# Mutating a minibinder against a pentatricopeptide repeat protein

The starting design is an 81-residue minibinder that lays its first and third helices against a mostly helical surface of a pentatricopeptide repeat-containing protein from rosids.

Target sequence, possibly a single domain: MWYRPNVGVYIKLIVMLGKCKQPEKAHELFQAMIDEGCEVNHQAYTALVSAYGRSGLFGKAFSLLEEMKNTPNCHPDVNTYSILIKSCLQVAEMESTLVKMLGEDCEPDVWTMNSTIRAFGNSGQIETMEKCYEKFQRAGIEPSISTFTFSLIVMEKPGTMRK

Starting binder: GMSAFEREILRRRLRKRLFELFAPIADLLEAISRGSPGERARLERRVERLLRAAERVVERSGSPRFARHVEILRSILPPLQ

All structures and outcomes here are computed predictions, untested by experiment.

The binder's Ala26, Leu29, Ile72, Leu73 and Ile76 cover a hydrophobic patch around target Leu13, Met16 and Leu17, while its Phe19 and His69 meet target Tyr10. Salt bridges link binder Asp27 and Glu30 to target Lys12, binder Arg15 and Arg65 to target Glu36, and binder Arg68 to target Glu28.

Each variant mutates the working design, meaning the best binder so far, and is compared with it.

## Leu73Gln

With Leu73Gln, the binder is predicted to hold the target far less firmly. Leu73, on helix 3, rests against target Leu13, and with glutamine there the binder has no reliable placement. Burying a polar amide against a hydrocarbon side chain is the likely cost.

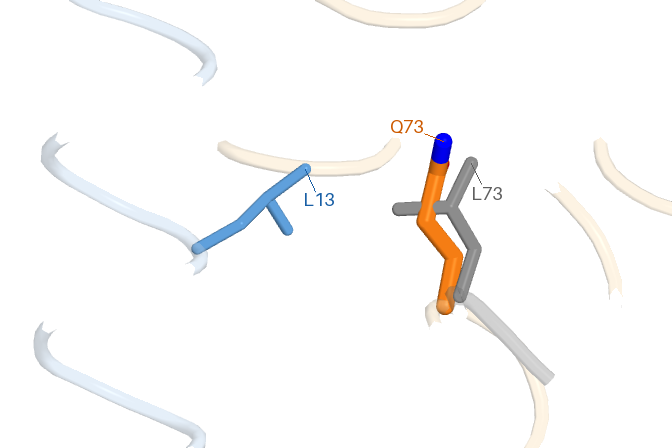
Leu73Gln beside target Leu13, with the old side chain gray, the new one orange and the target blue. In every panel, a dashed line is a polar contact in that particular model; a bond that most other predictions lack is treated as absent in the text.

## Lys16Trp, Ala26Met and Arg65His

Should these mutations be made, recognition of the target is expected to deteriorate sharply. Binder Lys16 has no steady contact to lose, but Ala26 touches target Leu13 and Arg65 pairs with target Glu36. Methionine may crowd the interface, and histidine gives up reach and most of the charge, but no clear bound structure emerges to show which matters.

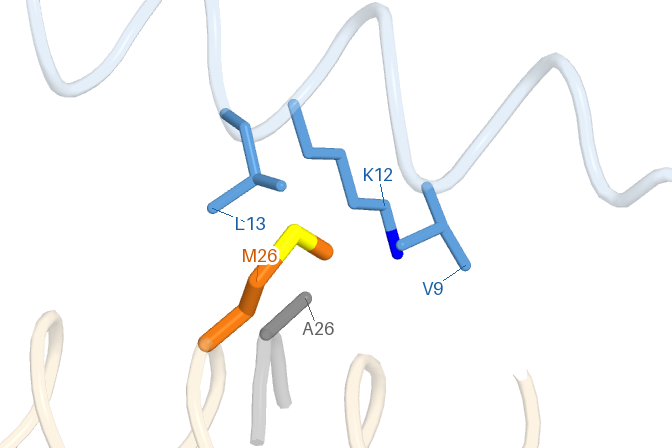
Ala26Met near target Val9, Lys12 and Leu13.

## Lys16Leu, Asp27Thr and Ile72Tyr

With this trio introduced, predicted affinity falls steeply, and the binder's position becomes uncertain. Threonine cannot keep Asp27's salt bridge to target Lys12. Tyrosine may also be too large for Ile72's place among target Leu17, Glu28 and Leu29. The starting design stays.

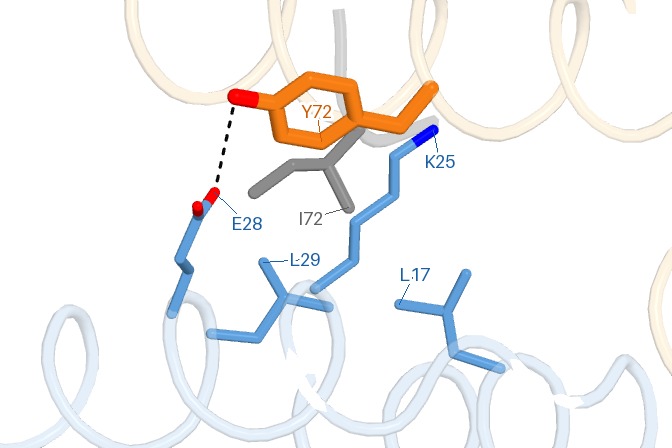
Ile72Tyr among target Leu17, Lys25, Glu28 and Leu29.

## Leu73Met

The computed consequence of Leu73Met is strengthened binding. Methionine keeps leucine's contact with target Leu13, and binder His69 gains one with target Leu29. Unlike glutamine, methionine is nonpolar, and its flexible, unbranched chain may let helix 3 settle more comfortably than leucine does. This variant becomes the working design.

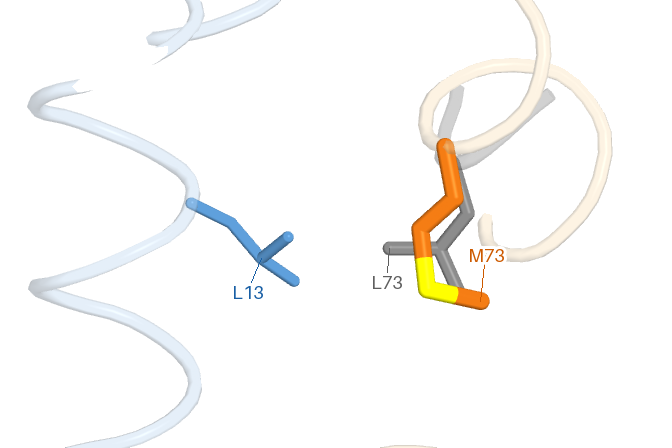
Leu73Met beside target Leu13.

## Lys16Arg, Phe19Leu and Leu29Ile

In silico, these mutations should greatly lower affinity. In the working design, Lys16 lies against target Tyr3, Phe19 against target Tyr3, Pro5, Tyr10 and Glu36, and binder Leu29 against target Met16. The swaps look conservative, yet they leave no dependable binding mode. Losing the broad aromatic ring is a plausible cause, though it is not tested alone.

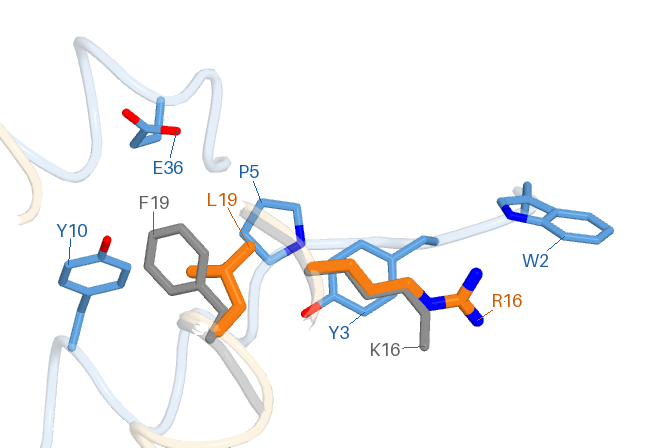
Phe19Leu and Lys16Arg with target Trp2, Tyr3, Pro5, Tyr10 and Glu36.

## Phe5Gly, Pro24Met and Ile32Val

With these helix 1 mutations, the binder is predicted to hold the target more firmly. None of the positions touches the target steadily before or after, and binder Phe19 even loses contact with target Pro5 and Glu36, so the contacts do not explain the gain. Replacing a proline might help the helix form. All three mutations carry forward.

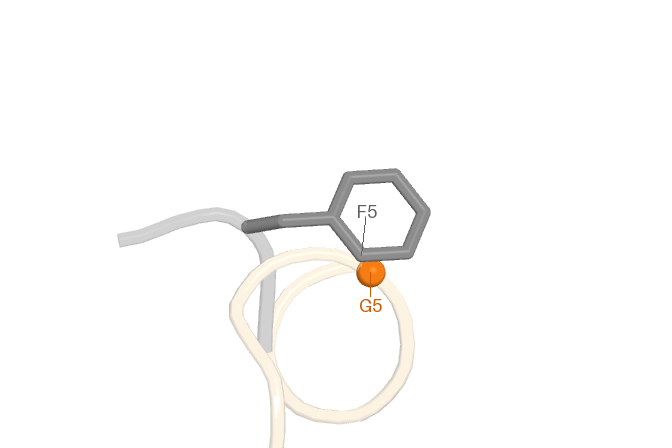
Phe5Gly, with no target residue close enough to draw.

## Ala26Val

Should Ala26Val be made, modelled recognition continues about unaltered. Valine keeps alanine's contact with target Leu13 and also reaches target Lys12. Elsewhere, binder Glu30 now leans on target Met16, and binder Arg65 on target Glu36. There seems to be room for a slightly larger nonpolar group, but the added contacts bring no clear benefit, so alanine stays.

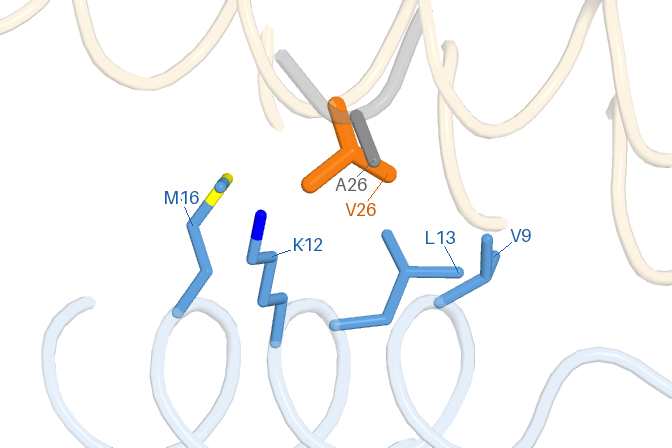
Ala26Val with target Val9, Lys12, Leu13 and Met16.

## Ala26Asn

With Ala26Asn introduced, predicted affinity drops sharply. Alanine sits against target Leu13, whereas the asparagine variant cannot be placed reliably. Asparagine is close to valine in size, which points to polarity: its amide would probably shed water without finding hydrogen-bond partners in return.

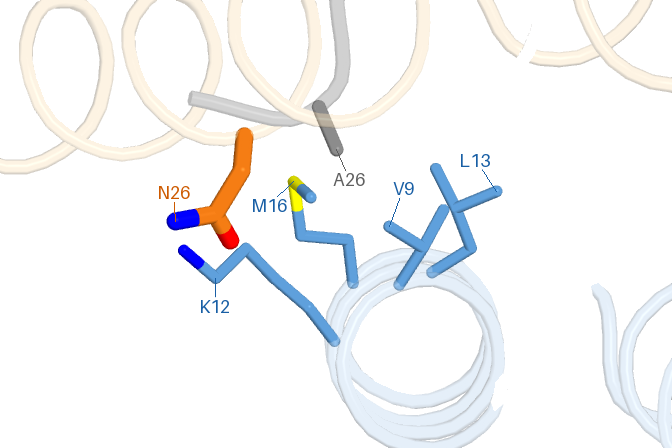
Ala26Asn laid onto the working design's pose, near target Val9, Lys12, Leu13 and Met16.

## Ala26Tyr

The predicted consequence of Ala26Tyr is greatly weakened binding. With a large ring in place of the methyl group facing target Leu13, no convincing complex forms. A space that accepts alanine or valine is probably too tight for tyrosine.

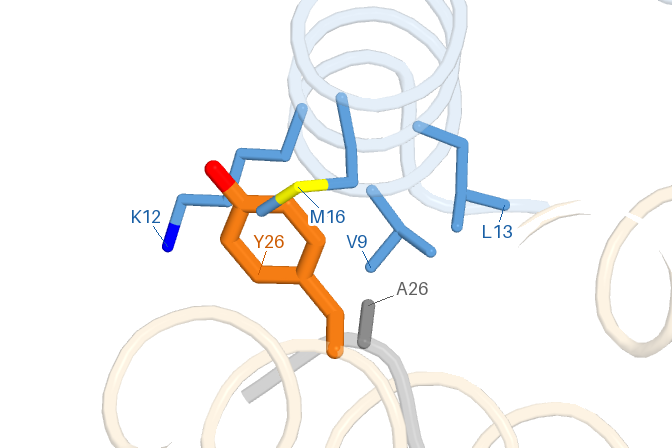
Ala26Tyr with target Val9, Lys12, Leu13 and Met16.

## Ala23Leu, Leu29Tyr and Arg65Lys

In silico, this combination should lower affinity by a wide margin. Beforehand, binder Ala23 grazes target Val9, binder Leu29 meets target Met16, and Arg65 pairs with target Glu36. Afterward, the binding mode is unresolved. Lysine preserves the charge, so added bulk on helix 1 is a reasonable suspect, although arginine's shape may matter too.

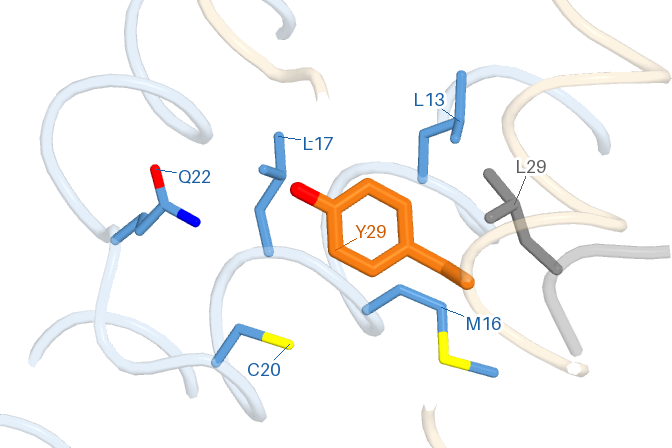
Leu29Tyr with target Leu13, Met16, Leu17, Cys20 and Gln22.

## Arg15Lys, Leu29Arg and Arg68Gln

With these mutations, the modelled binder holds the target much less firmly and finds no definite position. Arg15 and Arg68 form salt bridges to target Glu36 and Glu28 respectively, and lysine keeps the necessary charge while glutamine does not. Arginine at binder position 29 also brings a charge up to nonpolar target Met16. Any of these could contribute.

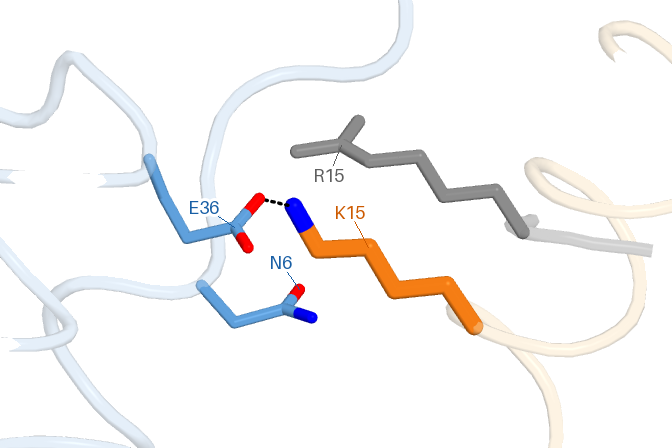
Arg15Lys near target Asn6 and Glu36.

## Ala26Lys, Glu30Leu and Arg65Glu

Should this set be made, recognition is predicted to deteriorate severely. With no trustworthy new structure, the old contacts are the only guide. Lysine puts a long, charged chain by target Leu13, leucine removes Glu30's salt bridge to target Lys12, and glutamate probably turns Arg65's attraction to target Glu36 into repulsion.

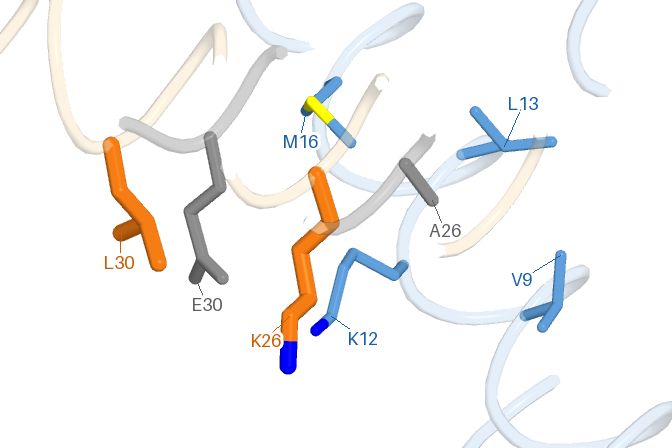
Ala26Lys and Glu30Leu laid onto the working design's pose, near target Val9, Lys12, Leu13 and Met16.

## Arg65Asp, His69Val and Ile76Leu

With these helix 3 mutations introduced, computed affinity falls a long way, and the complex is poorly defined. Aspartate would set a negative charge near Arg65's partner, target Glu36. His69 touches target Tyr10 and Leu29 and hydrogen-bonds to the tyrosine, which a valine side chain cannot do. Ile76Leu, facing target Met16 and Leu17, is chemically the mildest change.

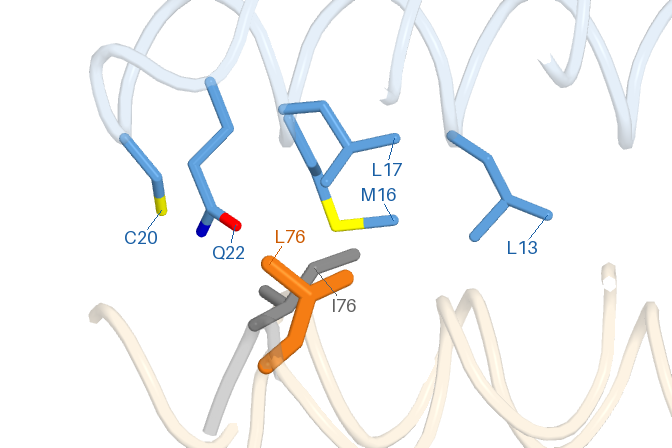
Ile76Leu with target Leu13, Met16, Leu17, Cys20 and Gln22.

## Ala23Glu, His69Val and Ile76Tyr

The expected consequence here is much weaker binding, with no settled arrangement on the target. Valine again removes the hydrogen-bond partner of target Tyr10. Glutamate adds charge where Ala23 brushes target Val9, and tyrosine may overfill Ile76's place by target Met16 and Leu17. These effects cannot be separated.

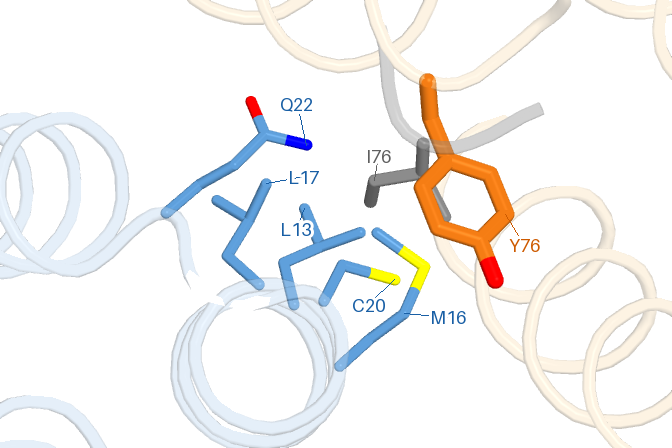
Ile76Tyr with target Leu13, Met16, Leu17, Cys20 and Gln22.

## Ile76Leu

In silico, Ile76Leu alone should leave affinity about the same. Leucine keeps the contacts with target Met16 and Leu17 and adds target Cys20, so either aliphatic shape seems to fit. This suggests that the earlier loss with Arg65Asp and His69Val owes more to one or both of those mutations. The working design keeps isoleucine.

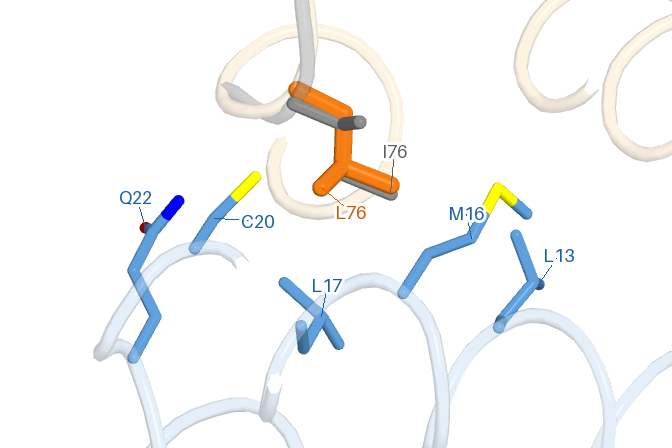
Ile76Leu near target Leu13, Met16, Leu17, Cys20 and Gln22.

## Gly1Ser, Leu18Ser and Asp27Asn

With these mutations, the binder is predicted to hold the target more firmly. Binder position 1, at the chain's start, and position 18, in helix 1, have no steady target contact before or after. Asn27 replaces aspartate's salt bridge to target Lys12 with a hydrogen bond.

Nearby, binder Phe19 regains target Pro5 and Glu36 and binder Phe22 picks up target Val9, while binder Phe66 loses target Glu36. Helix 1 may be seated better, though no single mutation can take the credit. All three are kept.

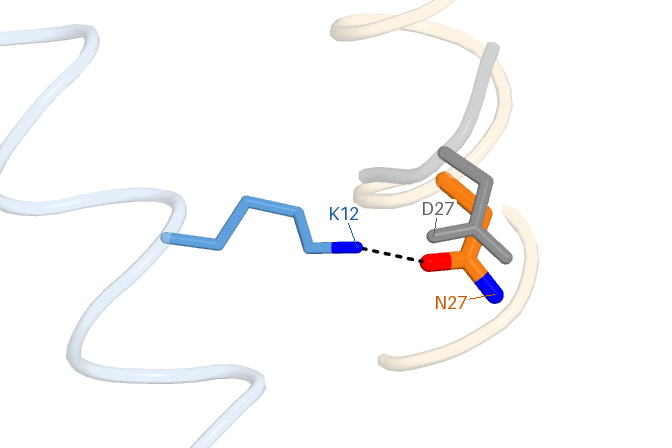
Asp27Asn beside target Lys12.

## The final design

That last variant is the best overall, with far stronger predicted binding than the start and a confidently modelled interface. It carries Gly1Ser, Phe5Gly, Leu18Ser, Pro24Met, Asp27Asn, Ile32Val and Leu73Met.

Final binder: SMSAGEREILRRRLRKRSFELFAMIANLLEAVSRGSPGERARLERRVERLLRAAERVVERSGSPRFARHVEIMRSILPPLQ

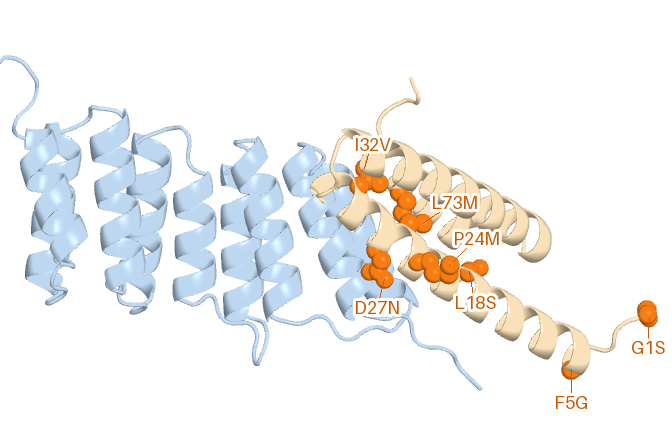
The final complex, with the target pale blue, the binder pale orange and side chains that differ from the start as orange spheres.

## What this target wants

The predictions favor nonpolar side chains of suitable size over target Leu13, Met16 and Leu17. Single mutations give the clearest guidance for the binder: methionine over leucine at 73, alanine or valine at 26, and isoleucine or leucine at 76. Binder Leu29 and Ile72 complete this patch, while Phe19, Phe22 and His69 cover the region around target Tyr3, Val9 and Tyr10.

Around that core, the favored binder keeps Arg15, Arg65 and Arg68 opposite target Glu36 and Glu28, Asn27 and Glu30 opposite target Lys12, and Ser75 hydrogen-bonded to target Gln22. Support for these comes only from modelled contacts or combined mutations.

The predictions argue against polar amides facing target Leu13 and a large ring at binder position 26. Less directly, they warn against crowding the hydrophobic patch, removing the rings of binder Phe19 or His69, and placing negative charge beside target Glu36.